Designing a nanobody against glycine cleavage system H protein

The target is glycine cleavage system H protein from Thermus thermophilus: MDIPKDRFYTKTHEWALPEGDTVLVGITDYAQDALGDVVYVELPEVGRVVEKGEAVAVVESVKTASDIYAPVAGEIVEVNLALEKTPELVNQDPYGEGWIFRLKPRDMGDLDELLDAGGYQEVLESEA

The starting nanobody, numbered sequentially along its chain, is: QVQLVESGGGVVQPGRSLRLSCAASGFTSSIYLMGWYRQAPGKQRELVASIRLSSGTINYADSVKGRFTISRDNSKNTMYLQMNSLKPEDTAVYYCATLERSPGPFSGKYHWGQGTQVTVSS

Co-folded model of the target and the binder:
């Protein structure tokens, strides 16, 4: 299971990659594998203000669906519109082109509360 | 216990109308989506119409656009499919489906009704 070391993770299987004063958010390789073939992504509206742990997006597959939660409080500033036409990017490139939304955190220091790759690996092992 | 009860199927002549109903109950959480699917003998189940409950977004299969209308009664967790200008090609078993939401990741669960037969005979 691929777990890049350049980003942070949540216990609910989101990743958050800092890029300047924003973070890019998607789901992990574990999450896309557990979902199976993704057929639809419900994207949030740009400008929406969210709290940590608030359901922001939905990923639907052939066998299930999952809410995607905000890793930190902030404002939605961009969404990946490619997913409207090509939702399978979530399966094909979960850490790259399969990103879902970009969030401007209320406080970038809130990222310190998230898991690094090692901490996320422990979550996967303890939940397996 | 989750239950999906379809009604309104039958045998009709081409060009006539039917209205299908789906009553959904027994959910312990909210619903992402309600929809109608159909399956003719020897064919794969296909989407007919769906409504996403969070956004209100409605989707139709191309073959039914302009003829079929999906709607719901929020107060009763009931979904309808108004089928106008029926064609022999619409003959199938029609299934109500829901995608149930639960707390936590990967919590969505599909539930299916038993189906109701729609036969459009010349």
């Amino acid at each position: 299971m691929d777990i890049p070391k350049d980003r942070f993770y949540t216990k609910t299987h989101e990743w958050a990659l800092p890029e300047g004063d924003t973070v890019l958010v998607g789901i992990t390789d574990y999450a896309q594998d557990a979902l199976g073939d993704v057929v639809y992504v419900e994207l949030p509206e740009v400008g929406r203000v969210v709290e940590k742990g608030e359901a922001v997006a939905v990923v639907e597959s052939v066998k299930t669906a999952s809410d995607i939660y905000a890793p930190v409080a902030g404002e939605i500033v961009e969404v990946n519109l490619a997913l409207e036409k090509t939702p399978e990017l979530v399966n094909q490139d979960p850490y790259g082109e399969g990103w879902i939304f970009r969030l401007k955190p209320r406080d970038m220091g809130d990222l310190d509360e998230l898991l690094d790759a090692g901490g996320y690996q422990e979550v996967l092992e303890s939940e397996a | 216990q989750v239950q999906l009860v379809e009604s309104g199927g039958g045998v009709v002549q081409p060009g006539r109308s039917l209205r299908l109903s789906c009553a959904a109950s027994g959910f312990t959480s909210s619903i992402y989506l309600m929809g109608w699917y159909r399956q003719a003998p020897g064919k794969q189940r296909e989407l007919v119409a769906s409504i996403r409950l969070s956004s209100g977004t409605i989707n139709y299969a191309d073959s039914v656009k302009g003829r079929f209308t999906i709607s719901r009664d929020n107060s009763k967790n009931t979904m309808y499919l108004q089928m106008n200008s029926l064609k022999p090609e619409d003959t199938a078993v029609y299934y109500c489906a829901t995608l149930e939401r639960s707390p936590g990741p990967f919590s969505g669960k599909y539930h299916w009704g038993q189906g109701t037969q729609v036969t459009v005979s010349s």

All structures and changes in binding described here are predicted by computation, and none has been measured.

Round 1. Q: What does S55R/N59L/F106M do to the starting design? A: Predicted binding is reduced. In the binder's CDR3 loop, Phe106 rests against target His13, Tyr30, Ala31, Ala34 and Leu35, a largely nonpolar pocket. Met106 loses that packing, the pose shifts, and binder Tyr32 leaves target Asp67 for Glu60. In CDR2, Arg55 hydrogen-bonds to the backbone of target Leu43, while Leu59 finds no lasting partner. The starting sequence remains the working design.

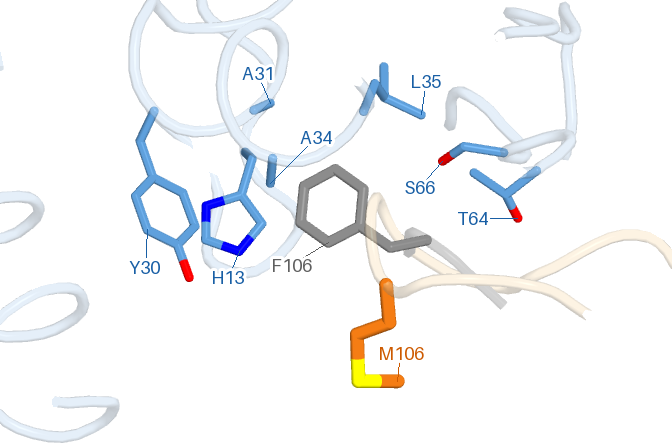
F106M is shown with the old side chain in gray, the new one in orange, and target residues including His13, Tyr30 and Leu35 in blue. These views use one predicted model apiece and draw its polar contacts as dashes; some don't hold up in repeat predictions, and the text doesn't count them.

Round 2. Q: How does F106M fare on its own? A: It ranks far lower and is dropped. The binder can no longer be placed reliably, so its new contacts are unknown. A plausible reading is that this version of the binder depends on the rigid phenylalanine ring to hold CDR3 in the pocket, and flexible methionine is not enough.

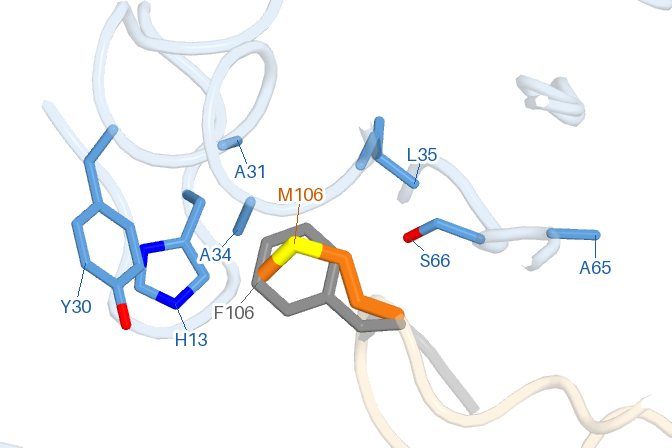
F106M appears among target His13, Tyr30, Ala31, Ala34 and Leu35.

Round 3. Q: What happens with L33N/S102R/F106M? A: Predicted binding is improved, and this becomes the working design. In CDR1, Leu33 only grazes target Glu60, whereas Asn33 hydrogen-bonds to it, an amide being a natural partner for a carboxylate. Met106 now sits against target His13, Ala31, Ala34 and Leu35. Binder position 102, in CDR3, has no stable contact before or after. The contacts point to Asn33 as the helpful change, though this round cannot separate it from Arg102.

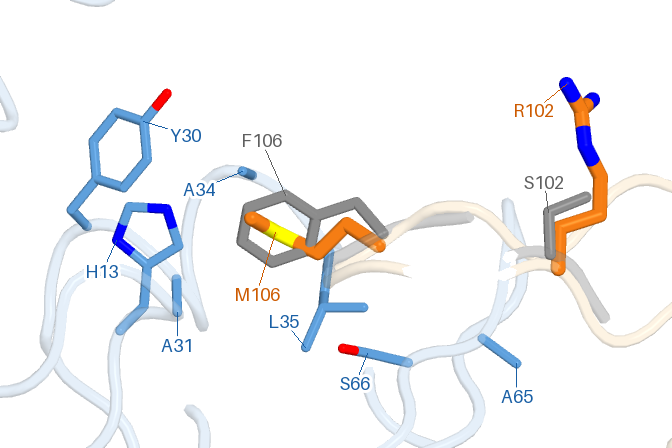
F106M and S102R are drawn with target residues including His13, Ala34, Leu35 and Ser66.

Round 4. Q: What is the effect of N59L? A: The design is predicted to bind better, and the replacement is carried forward. Asn59 in CDR2 has no consistent partner, but Leu59 lies against target Tyr40, whose aromatic ring suits a nonpolar neighbour. Binder Thr57 also settles against Tyr40, and binder Tyr110 gains a hydrogen bond to the backbone of target Ser61. The same replacement belongs to the losing set in round 1, so a set's result need not apply to each member.

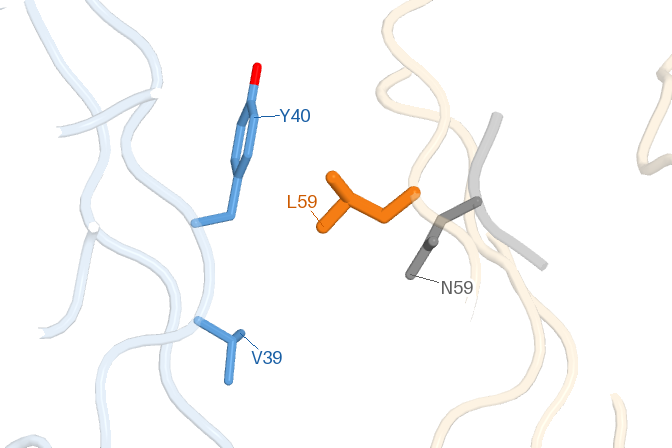
N59L is shown beside target Val39 and Tyr40.

Round 5. Q: Where does R101K leave the design? A: It ranks slightly lower, so Arg101 stays. Either CDR3 side chain forms a salt bridge with target Asp67. With lysine, some contacts appear, including a hydrogen bond from binder Ser55 to target Glu42, while others vanish, including the one from the binder's Gly104 backbone to target Tyr69. The small cost may come from this rearrangement, since the charge pairing survives.

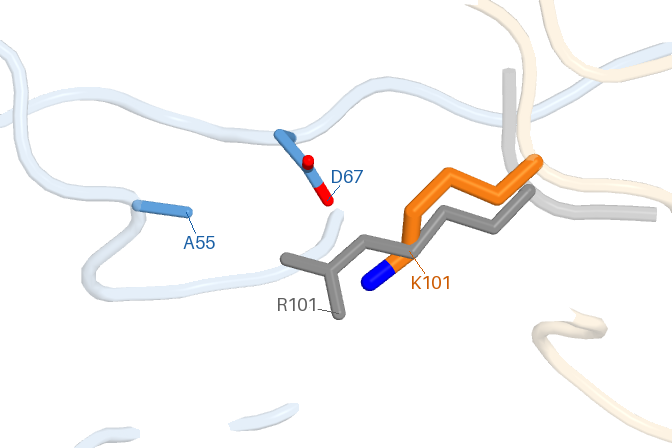
R101K is shown with target Ala55 and Asp67.

Round 6. Q: What follows from R52Y/L59F/P105L? A: Predicted binding is greatly reduced, and the set is discarded. No trustworthy pose emerges, leaving only the old contacts as clues. Binder Arg52 lies on target Tyr40 and forms a salt bridge with Glu60, which neutral tyrosine cannot reproduce. Binder Leu59 also touches Tyr40, and binder Pro105 fits against target Thr12 and His13. Lost charge, added bulk or a looser CDR3 could each contribute.

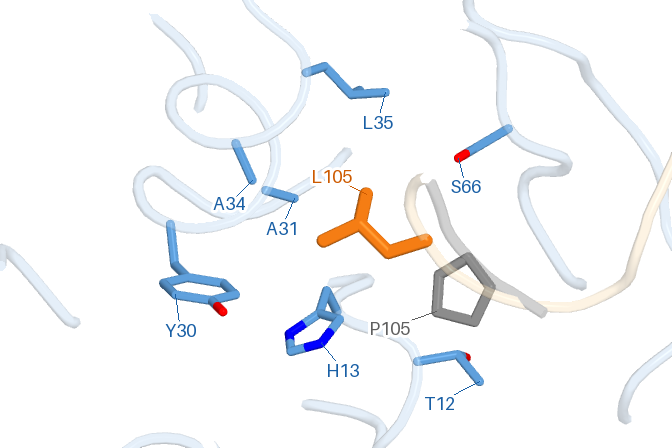
P105L appears with target residues including Thr12, His13 and Tyr30.

Round 7. Q: How does the design respond to G104M/P105Q/M106N? A: It is predicted to bind far worse and is not kept. Its placement on the target is uncertain. In the working design, this stretch of CDR3 bonds to target Tyr69 through the Gly104 backbone, covers target Thr12 and His13 with Pro105, and fills the pocket with Met106. Replacing glycine and proline probably alters the loop's shape, and polar asparagine is a poor chemical match for the pocket, but these effects cannot be separated.

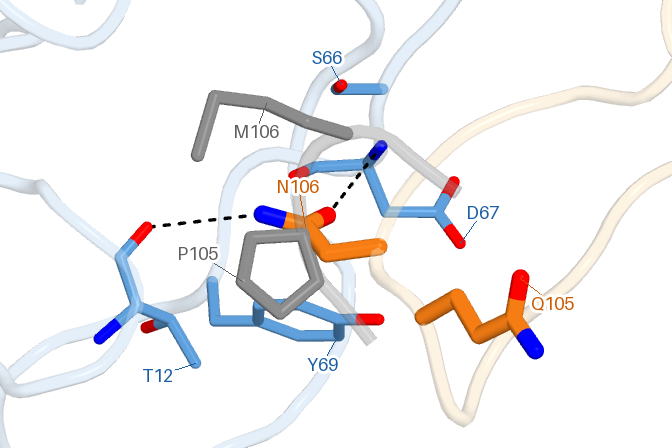
M106N and P105Q are shown with target Thr12, Ser66, Asp67 and Tyr69, with the old binder laid onto the new pose.

Round 8. Q: What comes of L59N/P105I/G108A? A: The variant ranks far lower and is set aside. It has no dependable pose to inspect. The set undoes the helpful Leu59, removes the proline from CDR3, and adds a methyl group at binder Gly108, whose backbone hydrogen-bonds to target Thr64 and Ala65. Such a close backbone approach may leave little room for a side chain, though any of the three replacements could be responsible.

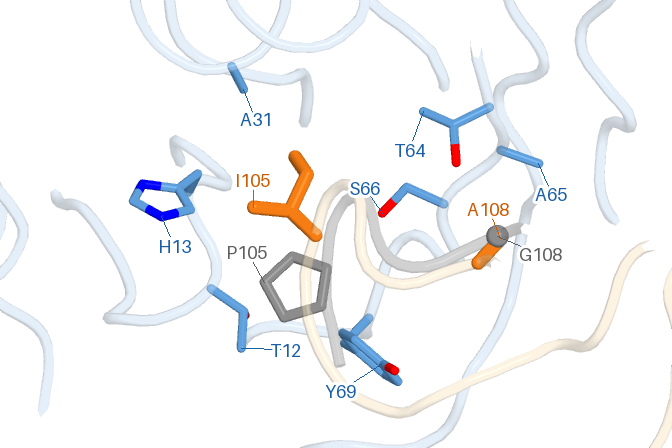
P105I and G108A are drawn with target residues including Thr12, His13, Thr64 and Ala65.

Round 9. Q: What does Y110D do? A: Predicted binding is sharply reduced, so Tyr110 is retained. This CDR3 tyrosine leans on target Lys63 and hydrogen-bonds to the backbone of Ser61. Aspartate might seem a good partner for lysine, yet the variant yields no reliable complex. The likely lesson is that the broad ring supplies packing and reach that a short, charged side chain cannot.

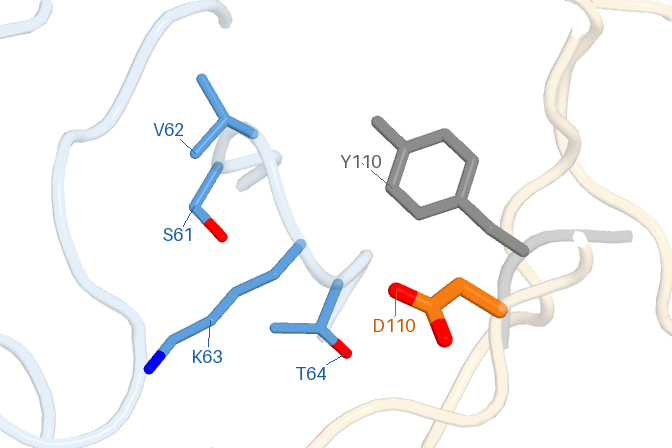
Y110D is shown beside target Ser61, Val62, Lys63 and Thr64.

Round 10. Q: How does T57Y compare with the working design? A: Predicted binding is essentially unchanged, and Thr57 stays. Threonine and tyrosine both rest against target Tyr40 from this CDR2 position. Elsewhere, binder Leu99 gains packing with target Thr64, and binder Arg101 with target Asp67, without a clear benefit. There seems to be room for a ring here but little reward for it.

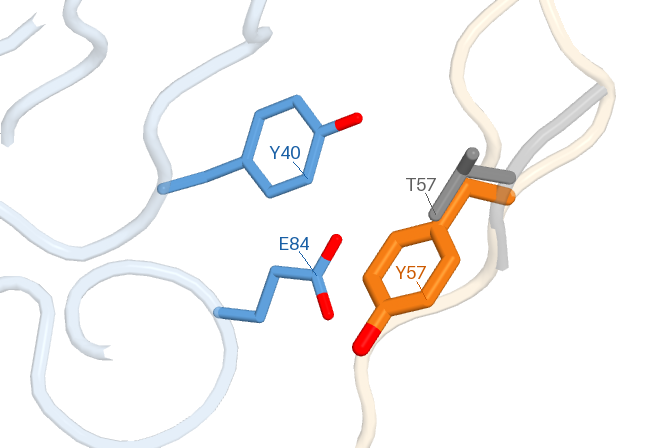
T57Y is shown with target Tyr40 and Glu84.

Round 11. Q: What is the result of M106F? A: The design ranks about the same, so Met106 remains. Phenylalanine adds packing against target Tyr30 and a backbone hydrogen bond to Thr64, while binder Leu99 trades target Glu60 for Thr64 and binder Tyr110 releases target Ser61. Compare round 2, where the choice between these side chains matters greatly. With support elsewhere in the interface, the pocket apparently accepts either.

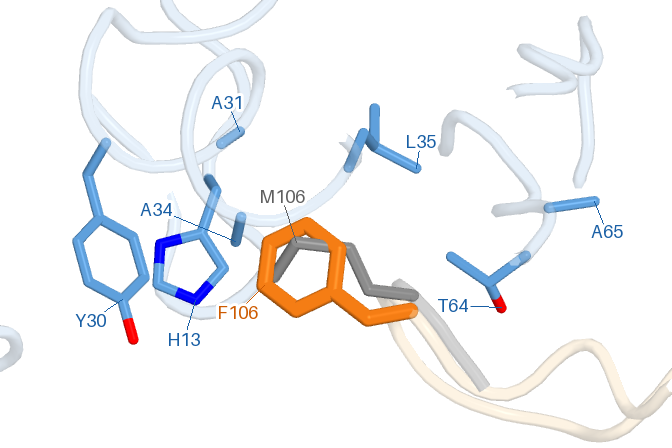
M106F appears among target His13, Tyr30, Ala31, Ala34 and Leu35.

Round 12. Q: What happens with S55N? A: Predicted binding is slightly improved, and Asn55 joins the working design. Ser55 in CDR2 only brushes target Tyr40 and Glu42. The longer asparagine reaches Tyr40 with a hydrogen bond, which plausibly explains the modest gain. The bond from binder Tyr110 to the target's Ser61 backbone disappears, suggesting that it is dispensable.

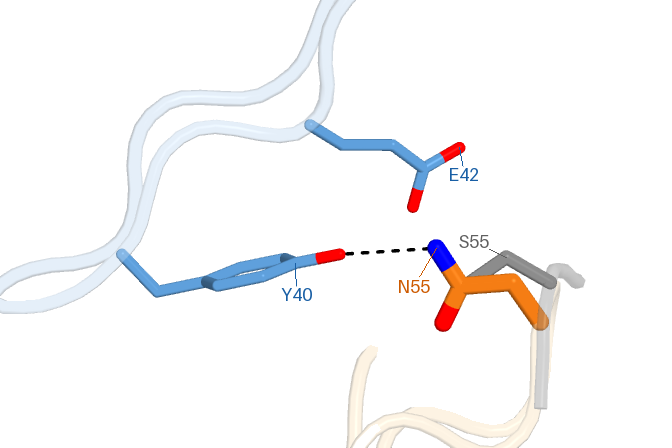
S55N is drawn beside target Tyr40 and Glu42.

Round 13. Q: How does S54K/M106W/Y110N fare? A: It is predicted to bind far worse and is rejected. Locally, much looks reasonable: Lys54 in CDR2 turns a hydrogen bond with target Glu42 into a salt bridge, and Trp106 occupies the pocket and reaches target Tyr30. However, Asn110 swaps packing on target Lys63 for a bond to its backbone, and binder Tyr32 loses its packing on target Ala65 and its hydrogen bonding to Asp67. Losing the Tyr110 ring is a suspect, given round 9, but is not isolated here.

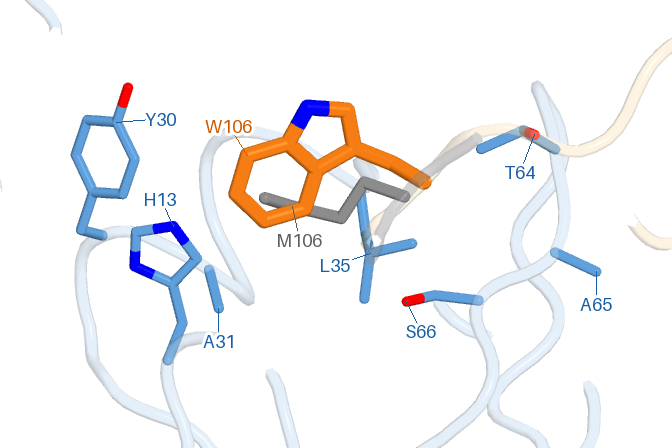
M106W is shown with target residues including His13, Tyr30, Ala31 and Leu35.

Round 14. Q: What is the effect of G108I? A: The variant ranks far lower, and Gly108 stays. No convincing bound arrangement is found. In the working design, this glycine's backbone bonds to target Thr64 and pairs with the backbone of Ala65. A bulky, branched side chain probably blocks that approach or distorts the loop, a reading that also fits the alanine variant in round 8.

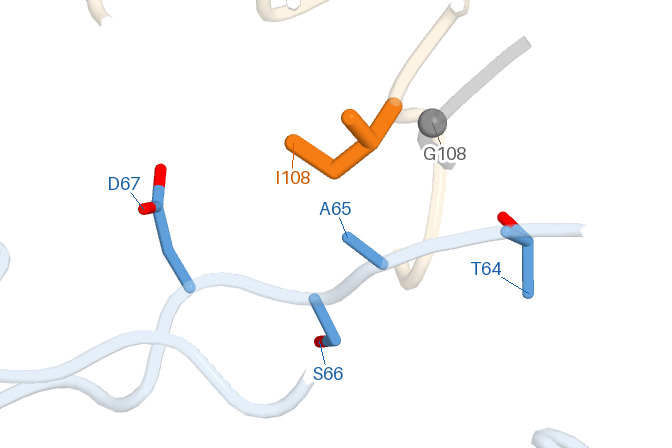
G108I appears alongside target Thr64, Ala65, Ser66 and Asp67.

Round 15. Q: Where does N33L leave the design? A: Predicted binding is greatly reduced, so Asn33 is kept. Leucine touches target Glu60 but cannot hydrogen-bond to its carboxylate. Neighbouring binder Tyr32 takes up a bond to Glu60 and gives up its packing on target Ala65 and hydrogen bonding to Asp67. This single replacement isolates the value of Asn33, which may both satisfy Glu60 and leave Tyr32 free to engage Asp67.

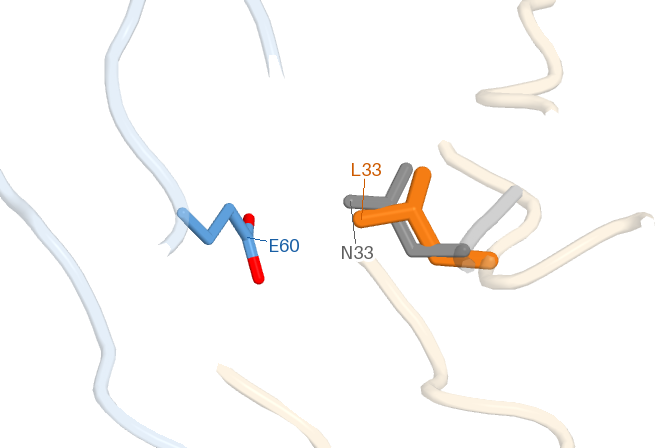
N33L is shown next to target Glu60.

Round 16. Q: What does G104S do? A: The design is predicted to bind worse, and glycine is retained. The Gly104 backbone hydrogen-bonds to target Tyr69, whereas Ser104 makes no persistent contact and the bond passes to the backbone of binder Pro103. Glycine allows backbone angles that other residues disfavor, so even a small side chain may reshape this part of CDR3.

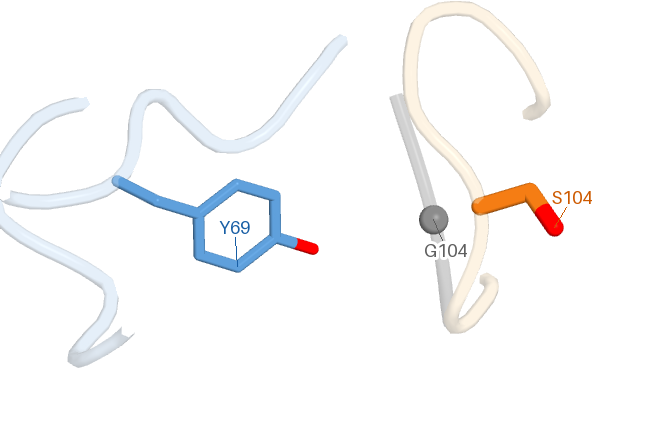
G104S is drawn with target Tyr69.

Round 17. Q: What comes of P105I/M106F/S107E? A: It ranks far lower, and the working design stands. Ile105 still covers target Thr12 and His13 and adds Tyr69, while Phe106 fills the pocket. Glu107, however, loses the backbone pairing that Ser107 makes with target Ala65. Binder Gly104 also lets go of target Tyr69, and binder Tyr32 loses part of its hold on target Asp67. Since M106F alone is neutral in round 11, suspicion falls on the other two replacements.

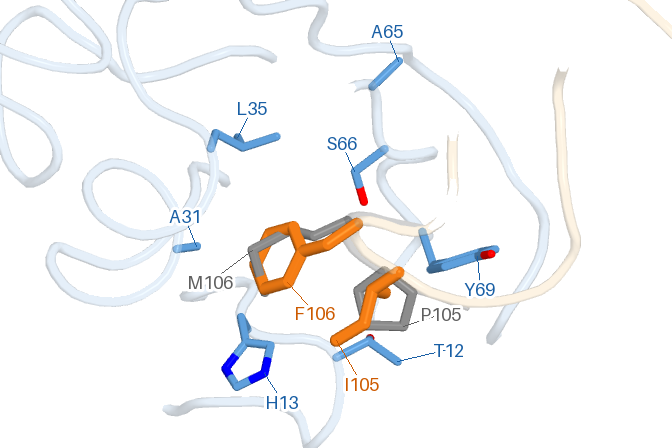
M106F and P105I are shown with target residues including Thr12, His13, Leu35 and Tyr69.

The best design overall comes from round 12, carries L33N/S55N/N59L/S102R/F106M, and is predicted to bind far better than the start, with a confidently modelled interface: QVQLVESGGGVVQPGRSLRLSCAASGFTSSIYNMGWYRQAPGKQRELVASIRLSNGTILYADSVKGRFTISRDNSKNTMYLQMNSLKPEDTAVYYCATLERRPGPMSGKYHWGQGTQVTVSS

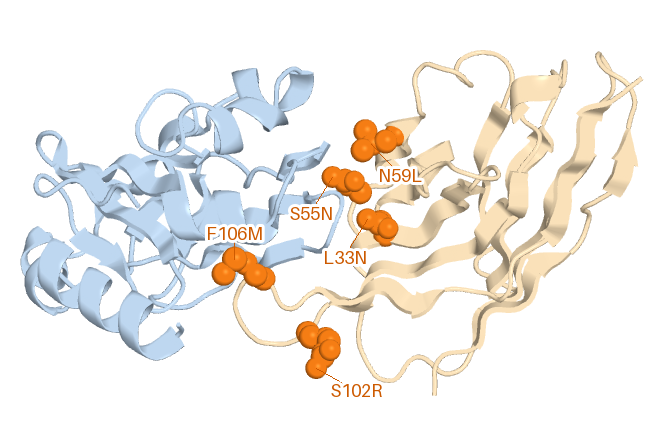
The whole final complex is shown with the target in pale blue, the binder in pale orange, and side chains that differ from the start as orange spheres.

What, then, does this target want from a binder? The predictions favor a CDR3 whose backbone runs closely along target Thr64, Ala65 and Ser66, with methionine or phenylalanine at binder position 106 in the pocket around target His13, Ala31, Ala34 and Leu35. Methionine serves well only in designs that also carry Asn33. They favor glycine at binder positions 104 and 108, tyrosine at 110 against target Lys63, and arginine, narrowly over lysine, at 101 opposite target Asp67. Binder Pro105 and Ser107 look worth preserving, although they are only ever replaced in combinations.

Outside CDR3, the predictions favor polar partners for the target's acidic residues: binder Asn33 and Arg52 for Glu60, binder Tyr32 for Asp67, and binder Ser54 for Glu42. Of these, only Asn33 is tested alone. Near target Tyr40, leucine at binder position 59 helps, though its packing is not among the final model's contacts, and asparagine at 55 adds a little. Binder Arg102 has no demonstrated role.

The changes to avoid, by these predictions, are adding side chains at those CDR3 glycines, putting leucine at position 33, and trading the Tyr110 ring for a short polar group. Designs that pull binder Tyr32 away from target Asp67 also rank lower, even when they gain attractive contacts elsewhere.